# Mutating a minibinder against a Vitrella brassicaformis ankyrin repeat protein

The site on this ankyrin repeat protein from Vitrella brassicaformis mixed leucine, isoleucine and alanine side chains with charged groups and exposed backbone. The chemical problem for a 67-residue helical minibinder was to cover the nonpolar surface without leaving polar atoms buried and unpaired. All structures and effects below were computed, and none was confirmed by experiment.

Target sequence: MADEYEVVEALFKAAEKGECASVTQMIKTHGVAILDKRNDSGNTPFLAALDEVGAMQVMYDAYGPSILKQTDKLGRTAMHEAALLGKLAAVNQLLEWDPKLIDARDITDTAKRRTLTHRPLRAA

Starting binder: MLTRRDRQILIAILRTRLYDYRISRGEDPEDVAAELDALSDEEIERRAEEHAPEALEYIRRRREERR

In silico complex, binder last:
């Protein structure tokens, strides 16, 4: 129990810091399902690593292209978050993997979020 | 002159950043996307100067690295 919690915490730190060898080893030791774990913010390790494309590559290679569909608590994918926050290397890498992420249909999670925040100031 | 990838990067960022604002004002998400897709490279760069200046700097450095 405590070892599993510590492994997940270490995974998030390694992903956020781009420590690619550590991420690789943790995936090999604990299986790719560890990439489905979420931190307190609701992010997976991939979503937490948008500053570190090397770590993103490691996780993409192990998990497969479906990692691009992972979402946070708000339904935002890695592409949405990277573009919003200006994580330009991540945006470039995501487009390399899937150019269709530029299309409006790839923002369906944003549309769901728009519905939740669809109370424009002009209604006040 | 933008490469295809540079144009894609700018459009992705502009779509995302303008999306919540323009949709909150009643615009259709598909219309926002279609407008950005129709812009010339010069107009995309002009929009990015206002809304995504860091993306222009990133693209400039990519161009220098290709030389």
């Amino acid at each position: 129990m405590a070892d599993e919690y510590e492994v997940v915490e270490a995974l998030f730190k390694a992903a956020e810091k781009g420590e690619c060898a550590s991420v690789t080893q943790m995936i090999k030791t604990h299986g790719v399902a560890i990439l489905d774990k979420r931190n307190d913010s609701g992010n997976t390790p991939f979503l937490a690593a948008l500053d570190e494309v090397g770590a993103m590559q490691v996780m993409y290679d192990a998990y497969g292209p479906s990692i691009l569909k992972q979402t946070d608590k708000l339904g935002r994918t890695a592409m949405h978050e990277a573009a919003l926050l200006g994580k330009l290397a991540a945006v470039n890498q995501l487009l390399e993997w899937d150019p269709k992420l530029i299309d409006a249909r790839d923002i369906t999670d944003t549309a769901k979020r728009r519905t939740l925040t669809h109370r424009p100031l002009r209604a006040a | 002159m933008l490469t295809r990838r540079d144009r894609q990067i700018l459009i992705a960022i502009l779509r995302t950043r303008l999306y919540d604002y323009r949709i909150s004002r009643g615009e259709d998400p598909e219309d926002v996307a279609a407008e950005l897709d129709a812009l010339s490279d010069e107009e995309i760069e002009r929009r990015a100067e206002e809304h995504a200046p860091e993306a222009l700097e990133y693209i400039r450095r990519r161009r220098e690295e290709r030389r």

Each variant was made from the working design, the best so far, and compared with it. All mutations were in the binder, and residues numbered above 67 belonged to the target.

## 1. A12V and A33D

Ala12, in the binder's first helix, lay loosely against target Met79, Ala83, Val91 and Ile102, while Ala33 in the second helix grazed Ala104. The calculation favored the mutations, and both entered the working design.

In a shifted pose, Val12 nestled against Met79 and Ile102, and Asp33 formed a salt bridge with target Arg105. Fuller nonpolar packing and the new charge pair could each have contributed.

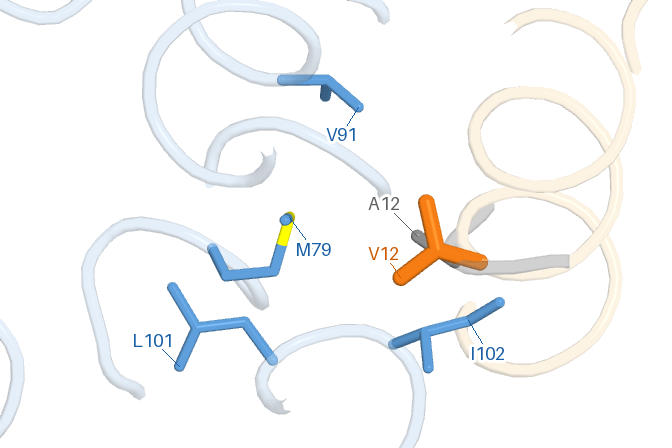
A12V, with the old side chain in gray, the new one in orange, and target Met79, Val91, Leu101 and Ile102 in blue. These views use one predicted model apiece and draw its polar contacts as dashes; some don't hold up in repeat predictions, and the text doesn't count them.

## 2. Y19F and A55L

Binder Tyr19, in the first helix, only brushed target Arg105, and Ala55 in the fourth helix rested on Leu88. Computed binding went down sharply.

Phe19 met target Arg113 and Leu55 stayed on Leu88, but the binder moved, losing Glu54's contacts with Gly86 and Leu88 and Arg15's hydrogen bond to the Ile102 backbone. Leucine may have been too large for the space at position 55, though the missing hydroxyl at 19 could also have mattered.

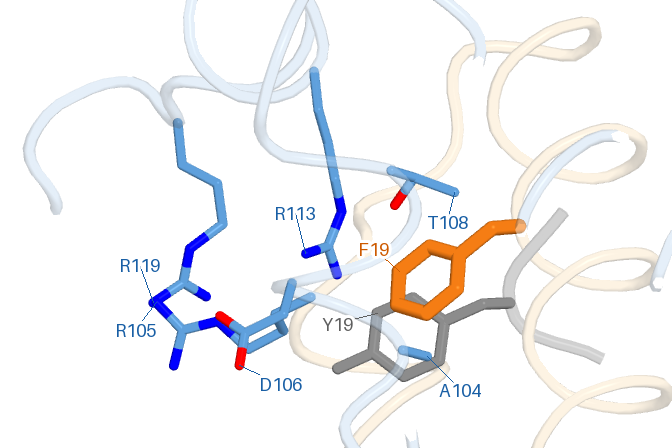
Y19F near target Ala104, Arg105, Thr108 and Arg113.

## 3. R5F and A55M

Arg5, early in the first helix, hydrogen-bonded to target Asn92 and lay along Leu95 and Glu96. Ala55 sat against Leu88. This variant was predicted to be harmful.

The pose shifted, leaving Phe5 skimming Asn92 and Leu95 and Met55 without a lasting partner. A phenyl ring could not replace arginine's hydrogen bonds, and a larger residue at 55 again appeared to offer no advantage.

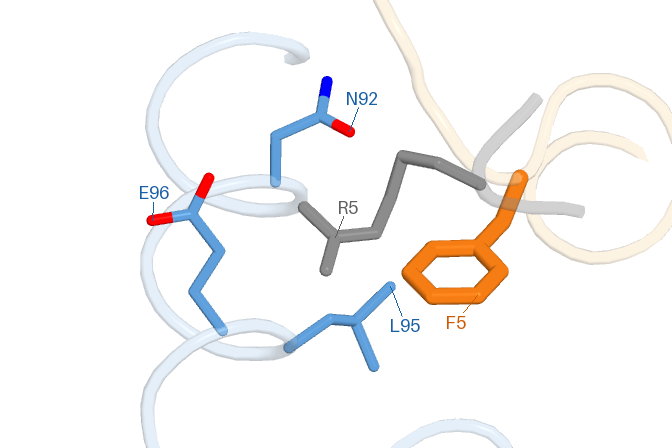
R5F beside target Asn92, Leu95 and Glu96.

## 4. R17E and E54V

In the first helix, Arg17 hydrogen-bonded to the backbone of target Ala83 and Leu84 and leaned on Leu84. Glu54, in the fourth, touched Gly86 and Leu88. The calculation strongly disfavored the pair.

No reliable binding arrangement emerged, so the new contacts could not be read. A negative glutamate would be expected to suit backbone carbonyl oxygens poorly, but E54V may have shared the blame.

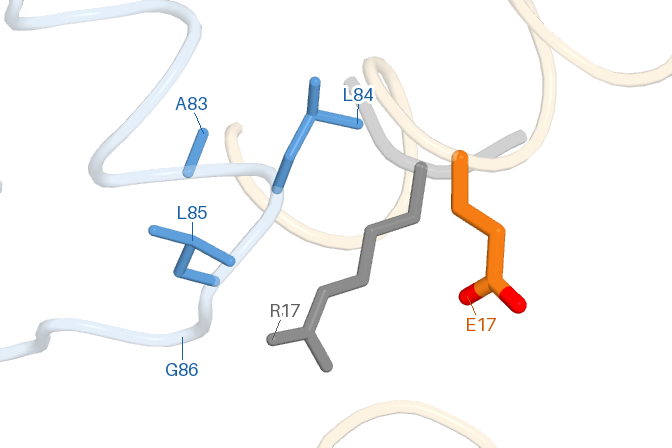
R17E with target Ala83, Leu84, Leu85 and Gly86.

## 5. R17Q and E30K

Here Arg17, the donor to the target's Ala83 and Leu84 backbone, was mutated along with Glu30, a loop residue with no stable target contact. The modelled interaction got much weaker.

Gln17 kept the bond to Leu84 but not to Ala83, and the binder shifted, pulling Glu54 off Gly86 and Leu88. Lys30 found no partner, so the loss of arginine's broad, charged donor group was the likelier cause.

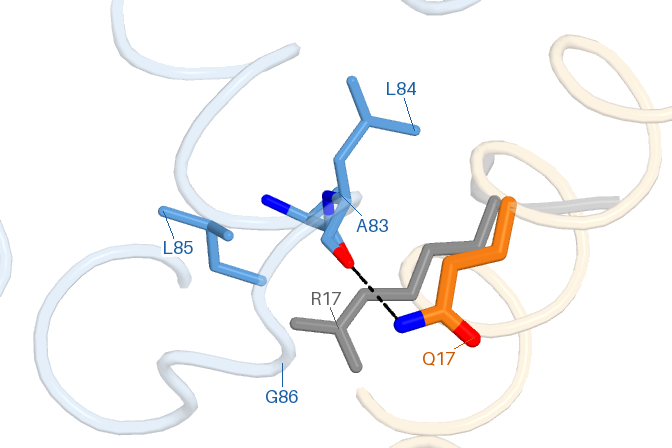
R17Q by target Ala83, Leu84, Leu85 and Gly86, with the old binder laid onto the new pose.

## 6. I9T and R17K

Ile9, in the first helix, covered target Val91 and Asn92, and Arg17 held the Ala83 and Leu84 backbone. Mutating both caused a large drop in computed binding.

In the altered pose, Thr9 lay on Leu88 and Val91, while Lys17 bonded only to Leu84. Positive charge alone seemed insufficient at 17, perhaps because lysine lacks arginine's spread of donors. The more polar residue at 9 may have added to the loss.

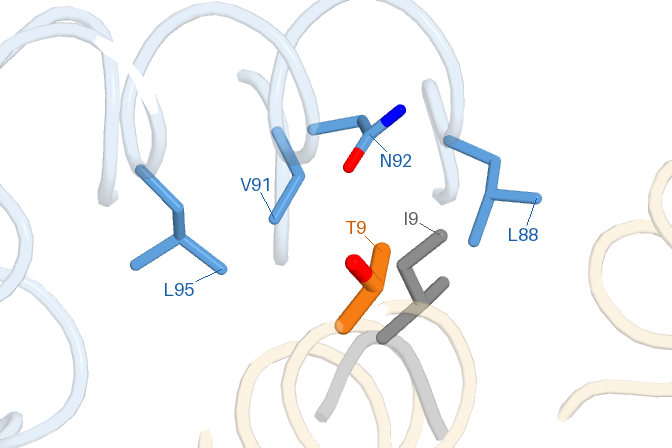
I9T among target Leu88, Val91, Asn92 and Leu95.

## 7. Y19T and E30D

Binder Tyr19 made only glancing contact with target Arg105, and Glu30 had no regular partner. The mutations were predicted to be harmless but brought no gain, so neither was kept.

Thr19 lightly touched target Asp109 and Arg113, and Asp30 formed a salt bridge with Arg113. That bridge may have been worth little because water competes well for charges at the rim of an interface.

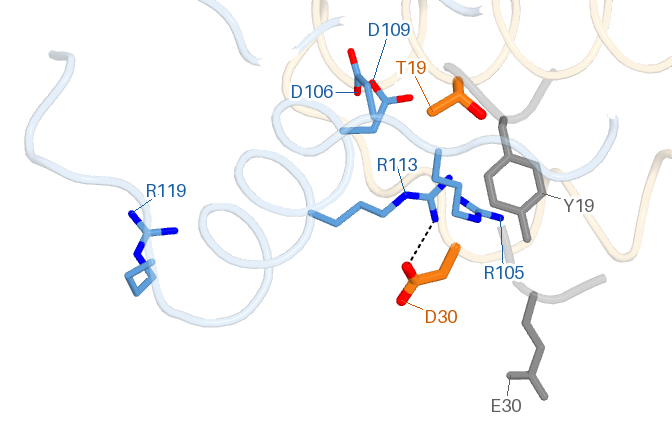
Y19T and E30D near target Arg105, Asp109 and Arg113.

## 8. T16S and Y58S

Thr16, in the first helix, fitted against target His80, Ala83 and Leu84. Tyr58, in the fourth, spanned Leu88, Ala89 and Asn92. The variant was heavily disfavored by the calculation.

Ser16 hydrogen-bonded to the His80 backbone but retained packing only with Ala83, and Ser58 scarcely reached Leu88. The pose also moved. The new bond probably could not repay the nonpolar surface removed from both helices.

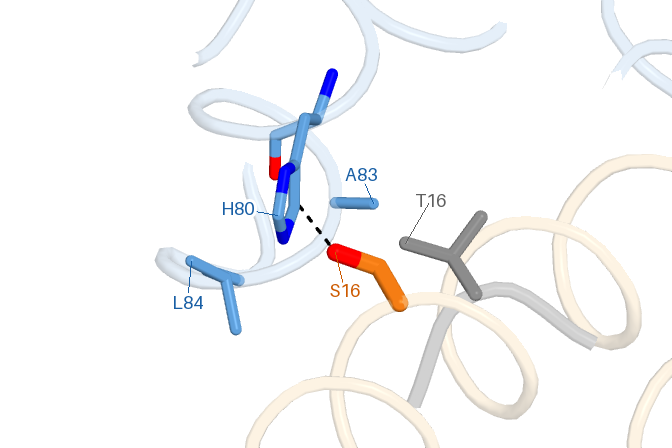
T16S against target His80, Ala83 and Leu84.

## 9. I13V and R15G

Both positions lay in the first helix, where Ile13 touched target Ala83 and Arg15 hydrogen-bonded to the Ile102 backbone. Computed binding went up, and this variant became the working design.

Val13 still met Ala83, whereas Gly15 merely grazed Ala104. As the binder resettled, Thr16 reached target Ile107, and Asp20 traded a salt bridge with Arg76 for a hydrogen bond to His80. Smaller side chains may have let the helix seat better, although neither mutation was tested alone.

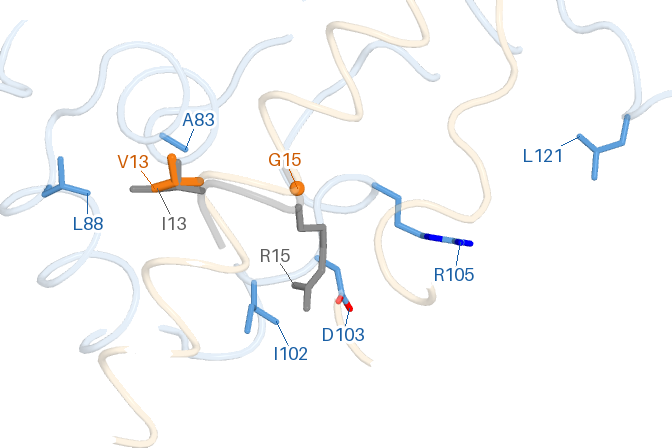
I13V and R15G with target Ala83, Leu88, Ile102 and Asp103.

## 10. I11R and I23R

Along the first helix, Ile11 rested on target Ile102 and Ile23 made no persistent contact. The modelled interaction got stronger, and both arginines were carried forward.

Arg11 kept the Ile102 packing, hydrogen-bonded to that residue's backbone and paired with target Asp103. Arg23 just reached Ala111 and Leu116. Binder Val12 also gained Val91, Leu95 and Ile107, though Asp33 lost its bridge to Arg105. The contacts suggested Arg11 as the main contributor, since its nonpolar stem and charged tip both suited this target loop.

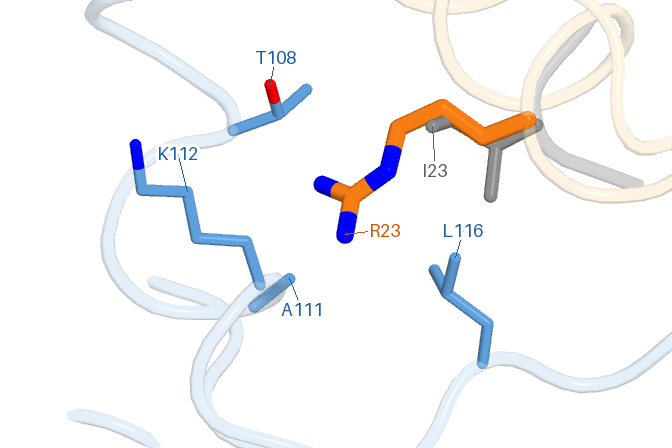
I23R near target Thr108, Ala111, Lys112 and Leu116, with the old binder laid onto the new pose.

## 11. R23L and E54Q

Binder Arg23 lay lightly against target Ala111 and Leu116, and Glu54 against Gly86 and Leu88. These mutations were disfavored by the calculation.

Leu23 brushed target Arg113 and Arg114, Gln54 sat more loosely near Leu85, Gly86 and Leu88, and Val12 let go of Val91, Leu95 and Ile107. Poorer packing was a plausible cause, but the contacts did not show which mutation produced it.

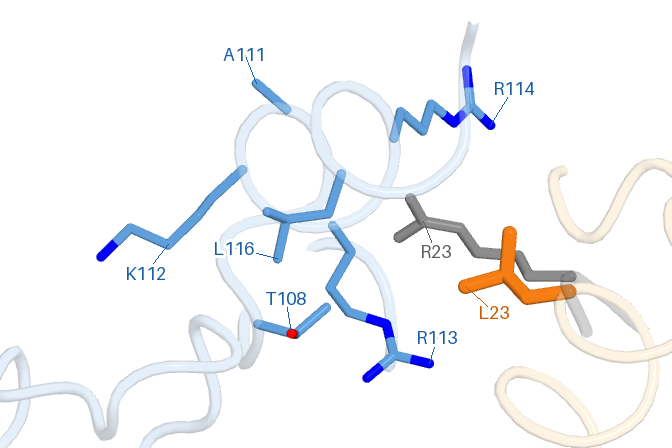
R23L near target Ala111, Arg113, Arg114 and Leu116.

## 12. R5G and D20E

Arg5 now hydrogen-bonded to target Asn92, lay on Leu95 and formed a salt bridge with Glu96. Asp20, farther along the helix, bonded to His80 and touched Leu84. The modelled interaction got weaker.

Gly5 made no lasting contact, and the longer Glu20 kept Leu84 but lost His80. A new hydrogen bond from binder Arg62 to Asn92 apparently could not offset the polar links lost at both positions.

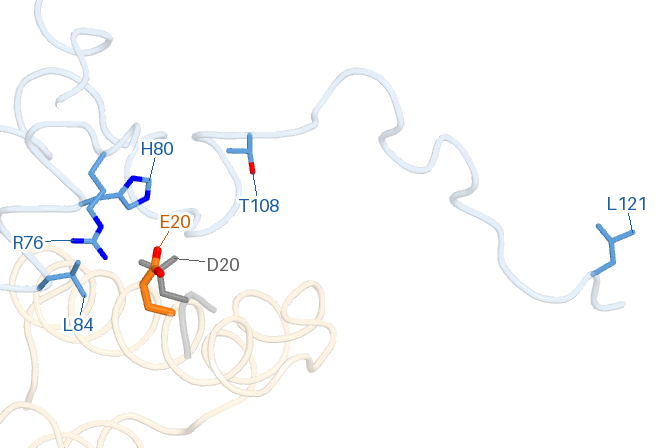
D20E with target Arg76, His80 and Leu84.

## 13. R5Y and R11H

Binder Arg5 engaged target Asn92, Leu95 and Glu96, while Arg11 engaged Ile102 and Asp103. Replacing both was predicted to be very harmful.

Tyr5 still hydrogen-bonded to Asn92 and His11 still touched Ile102, but both salt bridges disappeared, as did the bond to the Ile102 backbone. These largely neutral rings were probably poor substitutes for long cations facing acidic residues.

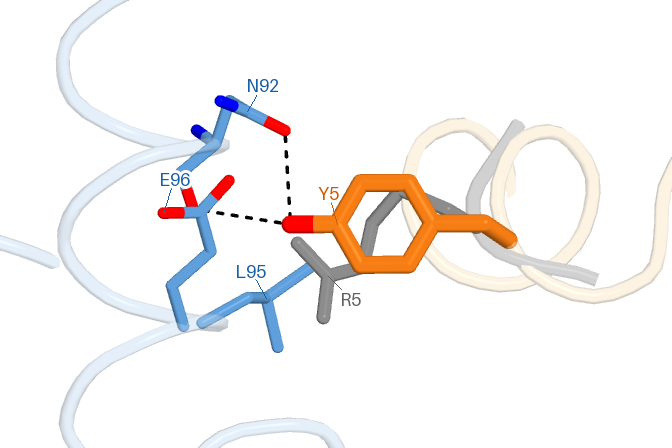
R5Y beside target Asn92, Leu95 and Glu96.

## 14. R11A and R62N

Arg11 bridged to target Asp103 and held Ile102 by both side chain and backbone. Arg62, in the fourth helix, only grazed Asn92. Computed binding fell.

Neither Ala11 nor Asn62 maintained contact with the target. Because Arg62 had contributed so little contact, the loss most likely came from position 11.

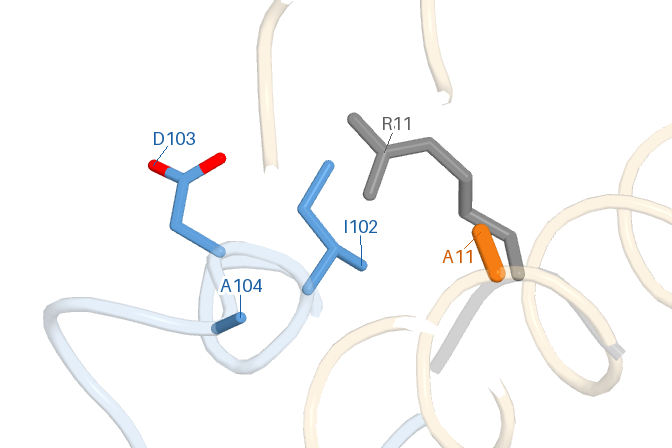
R11A next to target Ile102, Asp103 and Ala104.

## 15. R5T and T16L

Binder Arg5 linked target Asn92, Leu95 and Glu96, and Thr16 sat on His80, Ala83 and Leu84. The modelled interaction weakened greatly.

Thr5 hardly reached Asn92. Leu16 spread across Met79, His80, Ala83, Ala104 and Ile107 but left Leu84, and Val12 lost Val91, Leu95 and Ile107. Leucine may have wedged the helix away from Val12's pocket, although removing Arg5 could account for much of the drop.

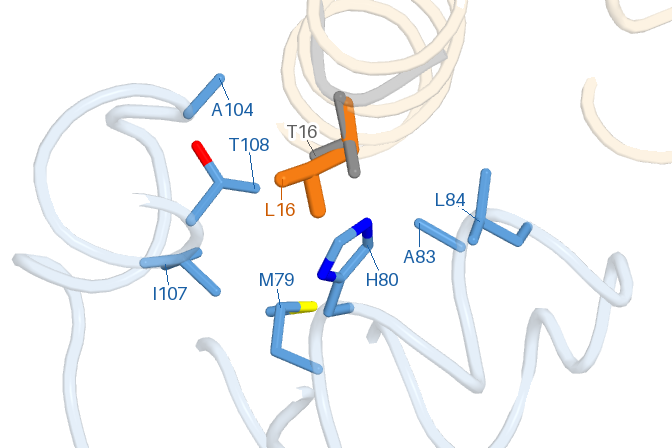
T16L among target Met79, His80, Ala83, Leu84 and Ile107.

## 16. T16V and Y19T

Binder Thr16 contacted target His80, Ala83 and Leu84, and Tyr19 by now lay across Ala104, Arg105 and Thr108. Computed binding was essentially unchanged, and the working design stayed as it was.

Val16 kept threonine's partners and added Ala104, Ile107 and Thr108, while Thr19 retained only Thr108. Valine's threonine-like shape probably let it fit, and any gain there may have been cancelled at position 19.

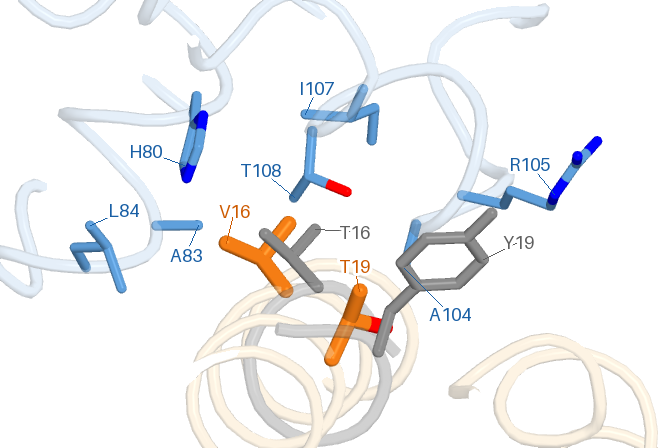
T16V and Y19T with target His80, Leu84, Ala104, Ile107 and Thr108.

## The final design and what the target asked of it

The best design overall was variant 10, carrying I11R, A12V, I13V, R15G, I23R and A33D. Its predicted binding was far stronger than that of the starting binder, and its interface was modelled with confidence.

Final binder: MLTRRDRQILRVVLGTRLYDYRRSRGEDPEDVDAELDALSDEEIERRAEEHAPEALEYIRRRREERR

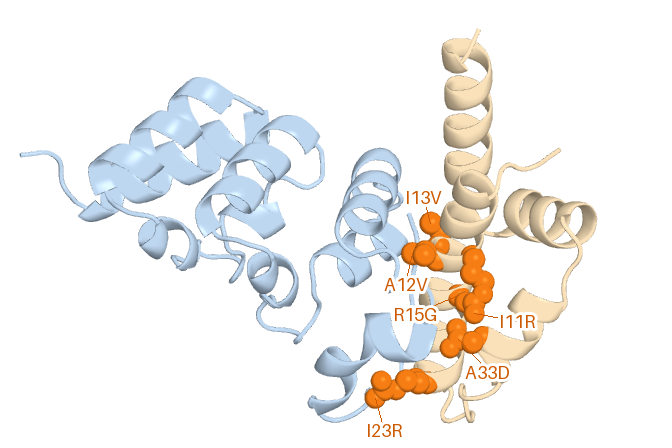
The whole final complex, with the target in pale blue, the binder in pale orange and side chains that differ from the start as orange spheres.

The predictions favored an interface carried by the binder's first helix, with compact, branched residues at its center: valine at 12 against target Met79, Val91, Leu95, Ile102 and Ile107, and threonine or valine at 16 against His80, Ala83 and Leu84. Around these they favored arginine at 5 for Asn92 and Glu96, at 11 for Ile102 and Asp103, and at 17 for the Ala83 and Leu84 backbone. Binder Asp20 added a hydrogen bond to His80, while Glu54, a small Ala55 and an aromatic Tyr58 covered the target's Leu88 patch.

Because mutations came in pairs, these preferences were inferences. The calculation disfavored every variant that removed Arg5, Arg11 or Arg17, enlarged Ala55, replaced Glu54, or put serine or leucine at 16. It tolerated threonine at 19, but gave no reward for the extra salt bridge at the rim.